The target is a helicase-associated domain-containing protein from Flavobacteriaceae.

Target sequence, possibly a single domain: MIHPQIKKSFLWSHFDFTNPQHRYVLSLAMQFGWSKIHPITGKQVADLGALDKWLKGKSKIGQSPVLKPLMEMTPTETSRIIVALENMVAKKHEA

Starting minibinder: MSEVKKEMLRLAKKIRERILKINGKKSEKQLDKAEDFLKKIAEVMSDEKVEEIVKIFEKLLEKDDEELSEKSAHLMFILYDEFGDDIKRAQ

Computed backbone of the complex, before any changes:
Amino acid sequence: MIHPQIKKSFLWSHFDFTNPQHRYVLSLAMQFGWSKIHPITGKQVADLGALDKWLKGKSKIGQSPVLKPLMEMTPTETSRIIVALENMVAKKHEA
Amino acid sequence: MSEVKKEMLRLAKKIRERILKINGKKSEKQLDKAEDFLKKIAEVMSDEKVEEIVKIFEKLLEKDDEELSEKSAHLMFILYDEFGDDIKRAQ
């Protein structure tokens, strides 16, 4: 079986751990409930699969206003998805 | 440089080589940032803290390539959140 190389949702080429906007995006993802436990450290981390689906327009709960990987976004585009994520977190906590 | 700090950087290079095989050259820029950050950890942090990182890297190297790539990327966010301020203060 020839299987095309399937990239993991969190690949070294898709997220910049030194970028404060990227770190904030992951924080918002966790606040929204897209979180899991890192199996080696035991610390909470963002569920990058759920976030990646949203960024690709494949999430059932809605989609990102900018449909591309974070690493390909300008700072302005990243700010737009941050606002969208902030709104999602706020709406989740209104109940 | 202490032996545990040399070991951390050695293990980091092994992890980097496996990630390059999985993700290709497009990952090189972020892997370079990770190496630079770990070198700063070696300059600033105690051998005790570095030994904790070594143990985590040893466990990462036991994983298959796909899990290694994912869990090491998550780890860099964890390490940056945990040690980034200490490194900034030392600079």

Every structure and outcome here is a computed prediction, and none has been confirmed by experiment.

We begin by changing the binder's alanine 34 to valine, glutamate 70 to aspartate and histidine 74 to methionine. This variant ranks worse than the starting design. The shorter Asp70 gives up a salt bridge to the target's Lys36 and turns to its Ser9 and Leu11, while Met74 loses touch with target His38. Val34 keeps alanine's partners. The lost charge pair is a plausible cause, but mutations made together cannot be judged separately.

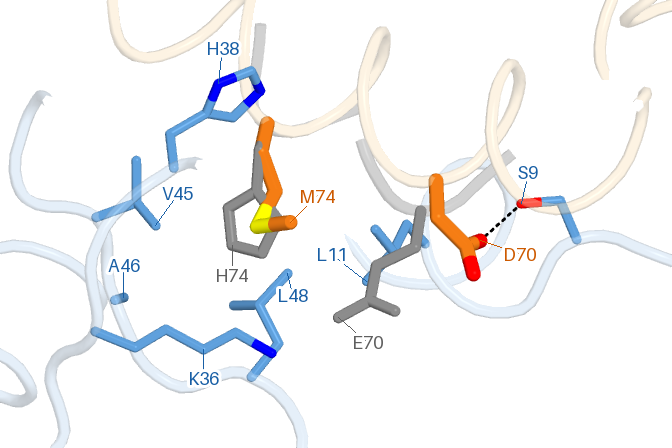
Histidine 74 to methionine and glutamate 70 to aspartate, with old side chains gray, new ones orange, and target residues such as Lys36 and His38 blue. Throughout, dashed lines are the polar contacts of just the one model drawn; the discussion ignores those that don't recur across predictions.

Back on the starting design, we take glutamate 28 to alanine, glutamine 30 to asparagine and leucine 31 to proline, and the result underperforms in silico. Position 28 has no lasting target contact, Asn30 adds hydrogen bonds to the target backbone, and Pro31 still meets target Trp12. These contacts do not explain the loss, although proline may disturb the binder's second helix.

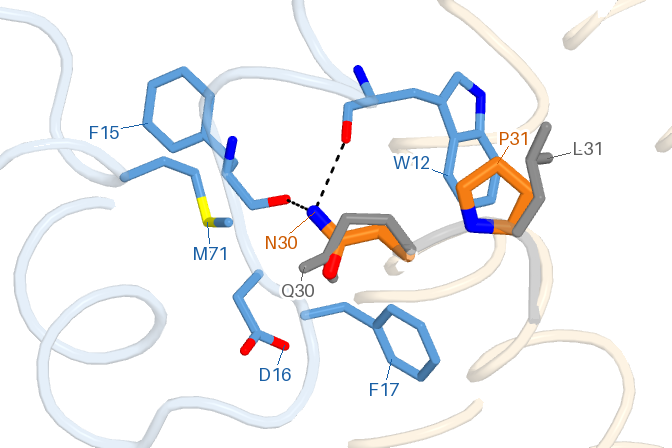
Glutamine 30 to asparagine and leucine 31 to proline, with target Trp12, Phe15 and Asp16.

Next come isoleucine 56 to tyrosine, phenylalanine 77 to isoleucine and isoleucine 78 to leucine. This is a poorer predicted binder than the start. Tyr56 and Leu78 keep the old partners, so suspicion falls on position 77 in the fourth helix. Phenylalanine there spreads across the target's Phe15, Asp16, Phe17, Arg23 and Leu26, whereas the smaller isoleucine reaches only Phe15 and Leu26.

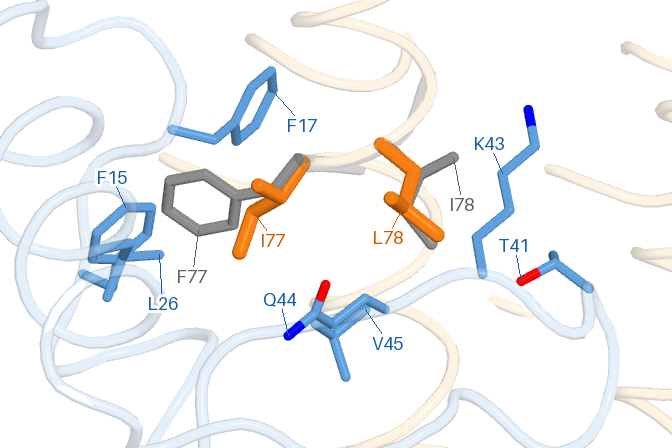
Isoleucine 78 to leucine and phenylalanine 77 to isoleucine, with target Phe15, Phe17, Leu26 and Val45.

With glutamine 30 to threonine, lysine 71 to glutamate and histidine 74 to asparagine, the design comes out ahead in the prediction. Thr30 hydrogen-bonds to the backbone of target Trp12 and rests against Phe17. Asn74 leaves target His38 but stays on Val45 and Leu48, adding a hydrogen bond to the backbone of Ala46. Glu71 keeps lysine's contacts. Compact polar side chains pairing with exposed backbone may account for the gain. All three mutations carry forward into the best design so far.

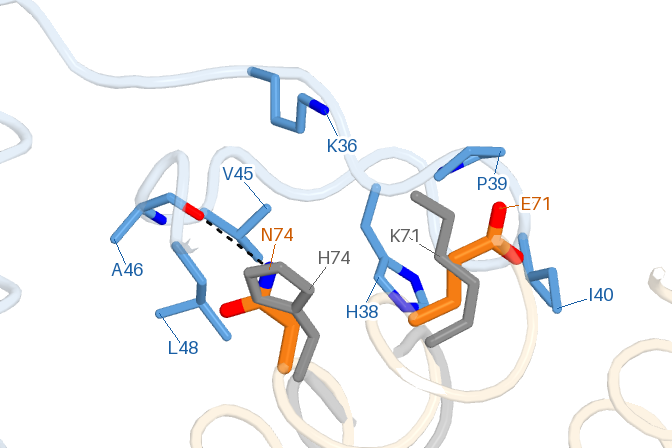
Histidine 74 to asparagine and lysine 71 to glutamate, with target His38, Pro39, Val45 and Ala46.

On that new background, leucine 60 to isoleucine, leucine 75 to serine and phenylalanine 77 to lysine rank worse. Ile60 still touches target Ile40, and Ser75 gains a hydrogen bond to target His38. Lys77, however, retains only the target's Phe15 and Leu26. A positive charge probably sits poorly on this greasy patch, so close to the target's Arg23.

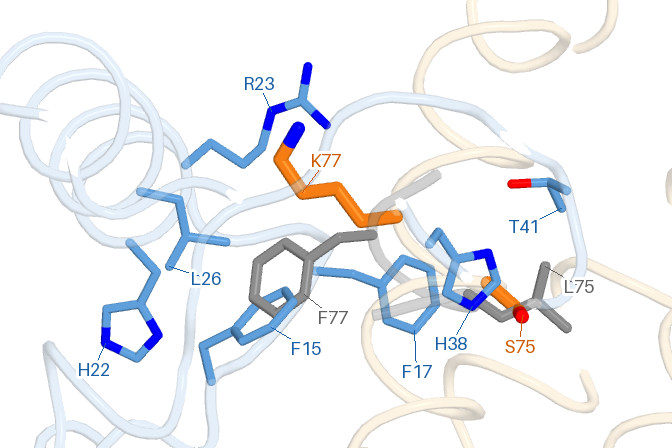
Phenylalanine 77 to lysine and leucine 75 to serine, with target Phe15, Arg23, Leu26 and His38.

Now take serine 69 to glutamate, glutamate 71 to tryptophan and isoleucine 78 to methionine. The variant ranks about level with the best design so far and is not kept. Glu69 reaches the backbone of target Leu11 and Trp12, Trp71 leans on target Lys36, and Met78 covers the same surface as isoleucine. Extra contact, then, need not improve a prediction.

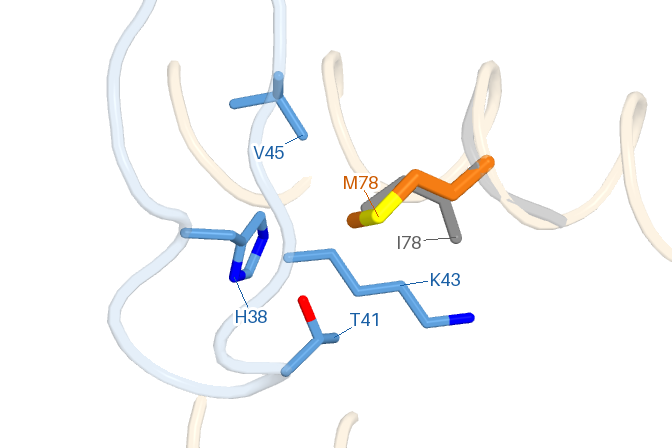
Isoleucine 78 to methionine, with target His38, Thr41, Lys43 and Val45.

Changing leucine 31 to tyrosine, glutamate 70 to leucine and asparagine 74 to methionine gives a far poorer predicted binder. Tyr31 comes away from target Trp12, Leu70 cannot pair with target Lys36, and Met74 drops the hydrogen bond to target Ala46. Hydrophobic side chains at 70 and 74 seem unable to replace those polar links, even though they still touch the target.

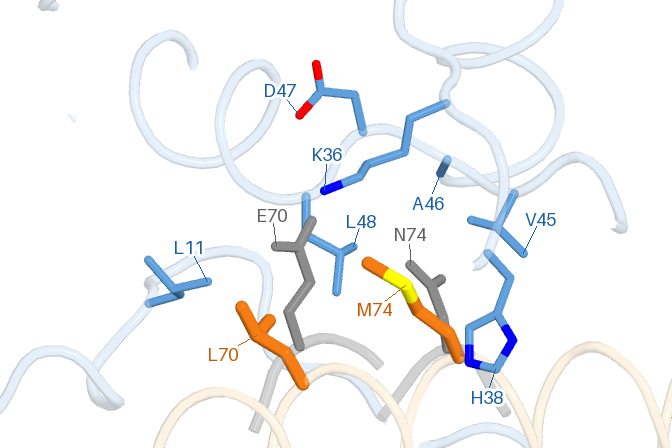
Asparagine 74 to methionine and glutamate 70 to leucine, with target Leu11, Lys36 and Ala46.

What about asparagine 23 to phenylalanine, leucine 60 to isoleucine and glutamate 70 to glutamine? This variant ranks far worse. Asn23, in the first helix, hydrogen-bonds to the backbone of target Ser9, Leu11 and Trp12, which a phenyl ring cannot do. Gln70 reduces the salt bridge with target Lys36 to a hydrogen bond, while Ile60 keeps its contact. Either polar loss could contribute.

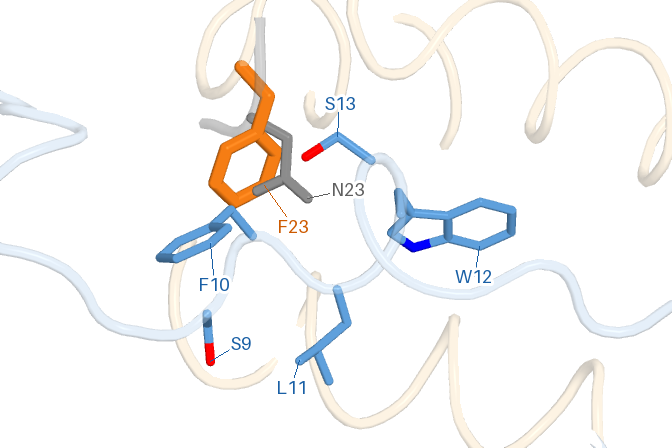
Asparagine 23 to phenylalanine, with the target stretch from Ser9 to Ser13.

We turn to isoleucine 56 to threonine, lysine 59 to glycine and lysine 63 to methionine, which come out behind in the prediction. These positions, in the third helix and the loop after it, gather around target Ile40. Thr56 loses target Thr41 and Gly59 hardly reaches Ile40, although Met63 adds target Pro39. Thinner packing may be responsible, or glycine may loosen the helix.

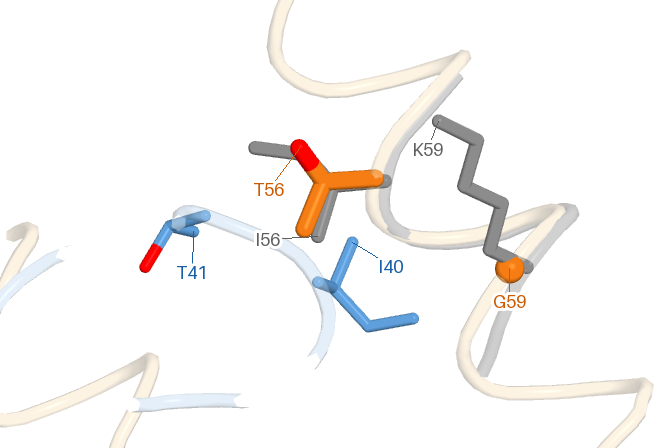
Isoleucine 56 to threonine and lysine 59 to glycine, with target Ile40 and Thr41.

Asparagine 23 to histidine, leucine 31 to glutamate and lysine 59 to valine leave the ranking essentially unchanged, and the best design so far stands. His23 trades its predecessor's backbone hydrogen bonds for a seat on target Phe10 and His14. Glu31 leaves target Trp12, and Val59 stays on target Ile40. The contacts do not explain why these losses cost so little, but they warn us against calling the bonds from position 23 essential.

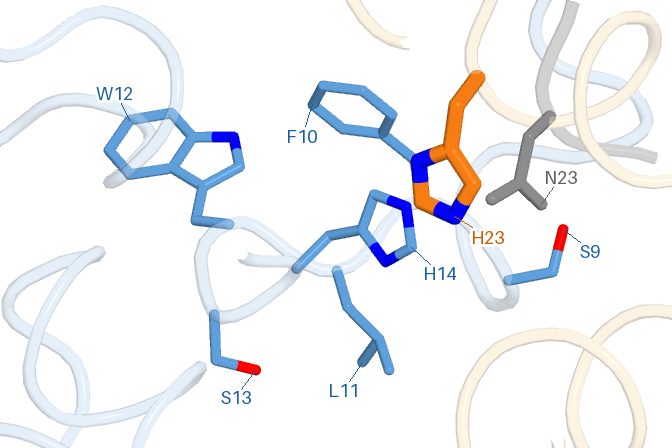
Asparagine 23 to histidine, with target Phe10, Trp12 and His14.

A variant with asparagine 23 to valine, alanine 34 to serine and glutamate 70 to tyrosine underperforms in silico. Val23 makes no hydrogen bonds to the target backbone, Ser34 loses target Trp12, and Tyr70 forfeits the salt bridge to target Lys36. The binder also shifts on the target, and its Ile19 and Ser27 leave Trp12, suggesting a looser fit around that ring.

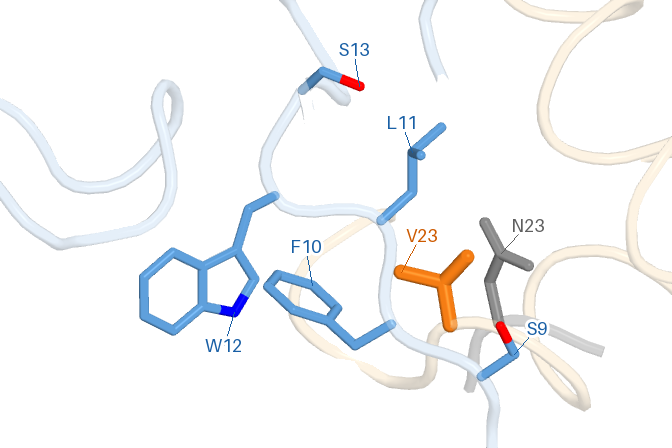
Asparagine 23 to valine, with target Ser9, Phe10 and Trp12.

When we combine alanine 34 to glutamate, glutamate 66 to threonine and methionine 76 to glycine, the design ranks worse. Ala34 and Met76 both lie against the target's Trp12 and Phe17. Glu34 keeps only Phe17, and Gly76 merely grazes it, while position 66 is peripheral either way. Adding a charge and removing a hydrophobic side chain probably both suit these aromatic rings badly.

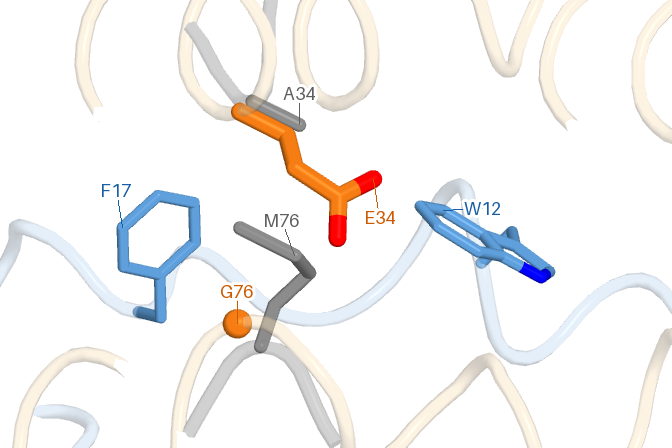
Alanine 34 to glutamate and methionine 76 to glycine, with target Trp12 and Phe17.

Phenylalanine 37 to tyrosine, isoleucine 56 to glutamine and isoleucine 78 to histidine make a poorer predicted binder. Tyr37 nearly loses target Phe17, and Gln56 lets go of target Thr41. Where Ile78 spans the target's His38, Thr41, Lys43 and Val45, histidine holds only Lys43. Each replacement is more polar and packs less, so the cost may be shared.

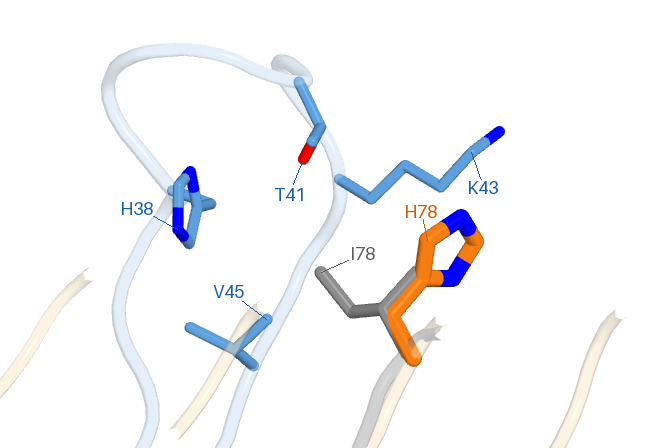
Isoleucine 78 to histidine, with target His38, Thr41, Lys43 and Val45.

Next we have asparagine 23 to aspartate, serine 69 to glutamate and phenylalanine 77 to glutamine. The variant falls behind in the prediction. Asp23 keeps its bond to the target backbone only at Trp12, and Gln77 touches only target Leu26. Since Glu69 and a loss of bonds from position 23 each appear in variants that rank level, the missing aromatic ring is the likeliest cause.

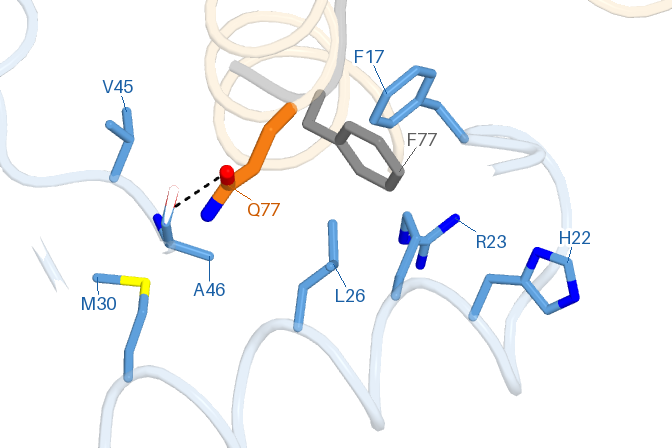
Phenylalanine 77 to glutamine, with target Phe17, Arg23 and Leu26.

Now consider asparagine 23 to glutamate, lysine 26 to glutamate and alanine 73 to leucine. This variant outperforms the best design so far in silico. The longer Glu23 lies along the target from Ser9 to Trp12, hydrogen-bonding to Ser9 and to the backbone of Leu11 and Trp12. Where Ala73 meets only target Trp12, leucine also reaches Leu11, Phe15 and Leu48, apparently filling a hydrophobic space. Glu26, like the lysine before it, just brushes target Ser13. Positions 23 and 73 are thus both plausible sources of the gain, and all three mutations carry forward.

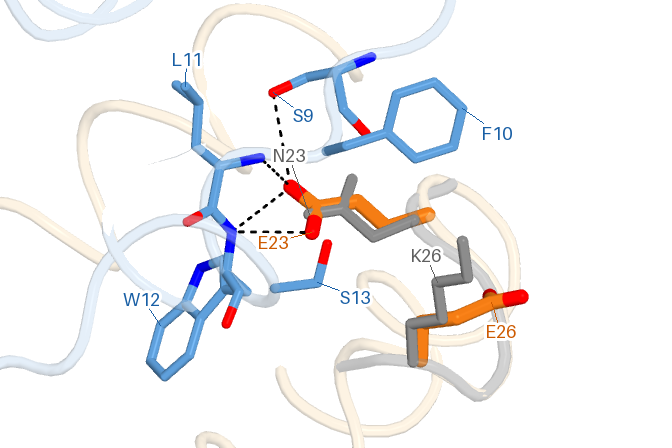
Asparagine 23 to glutamate and lysine 26 to glutamate, with target Ser9 through Ser13.

From there, serine 69 to arginine, asparagine 74 to phenylalanine and leucine 75 to asparagine come out far behind in the prediction. Phe74 touches more of the target, including Lys36 and His38, but loses the hydrogen bond to the backbone of Ala46. Arg69 gains a bond to the backbone of target Phe10, while the binder's Glu23 loses its hold on Ser9 and Phe10. Position 75 remains marginal. The bulkier side chains may be crowding out well-placed polar contacts.

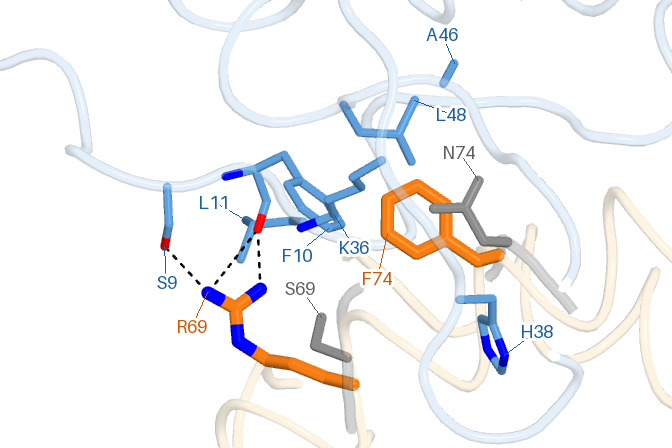
Asparagine 74 to phenylalanine and serine 69 to arginine, with target Ser9, Phe10, Lys36 and Ala46.

With isoleucine 56 to threonine, leucine 75 to phenylalanine and isoleucine 87 to valine, the design ranks about the same, and the mutations are not kept. Thr56 loses target Thr41 while the binder's Phe75 and Ile78 pick it up, so the changes may offset each other. Position 87 makes no lasting contact in either form.

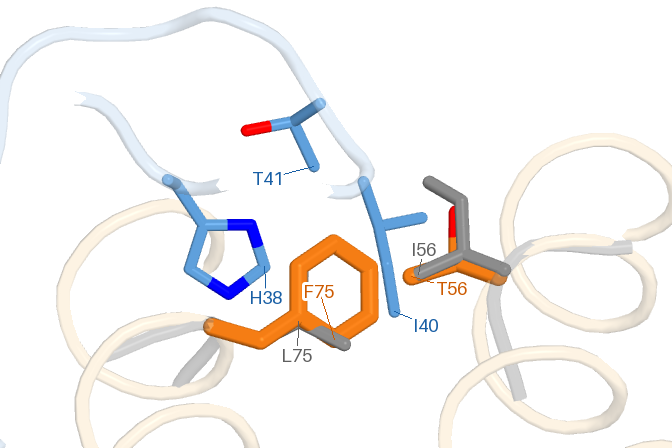
Isoleucine 56 to threonine and leucine 75 to phenylalanine, with target His38, Ile40 and Thr41.

The best design overall therefore carries asparagine 23 to glutamate, lysine 26 to glutamate, glutamine 30 to threonine, lysine 71 to glutamate, alanine 73 to leucine and histidine 74 to asparagine. It ranks far better than the start, and its interface is predicted with confidence.

Final sequence: MSEVKKEMLRLAKKIRERILKIEGKESEKTLDKAEDFLKKIAEVMSDEKVEEIVKIFEKLLEKDDEELSEESLNLMFILYDEFGDDIKRAQ

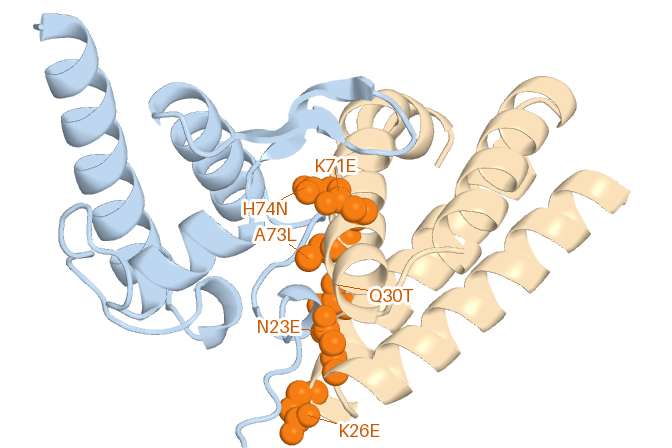
The whole final complex, with the target pale blue, the binder pale orange and side chains that differ from the start as orange spheres.

So what does this target want from a binder? The predictions favor hydrophobic cover for its Trp12, Phe15 and Phe17, supplied by a small alanine at binder position 34, leucine at 73, methionine at 76 and phenylalanines at 37 and 77. They also favor a nonpolar side chain at 78 against target Val45, and continued packing around target Ile40.

Around that core, they favor polar groups of suitable reach: the binder's Glu23, Thr30 and Asn74 bonding to target backbone, and Glu70 pairing with target Lys36. Every variant that replaces binder Ala34, Glu70 or Phe77 ranks worse, as does every one with a large hydrophobic residue at 74 or a new glycine or proline in a helix. Because these mutations always come in company, the individual lessons remain inferences, but those are the changes the predictions suggest avoiding.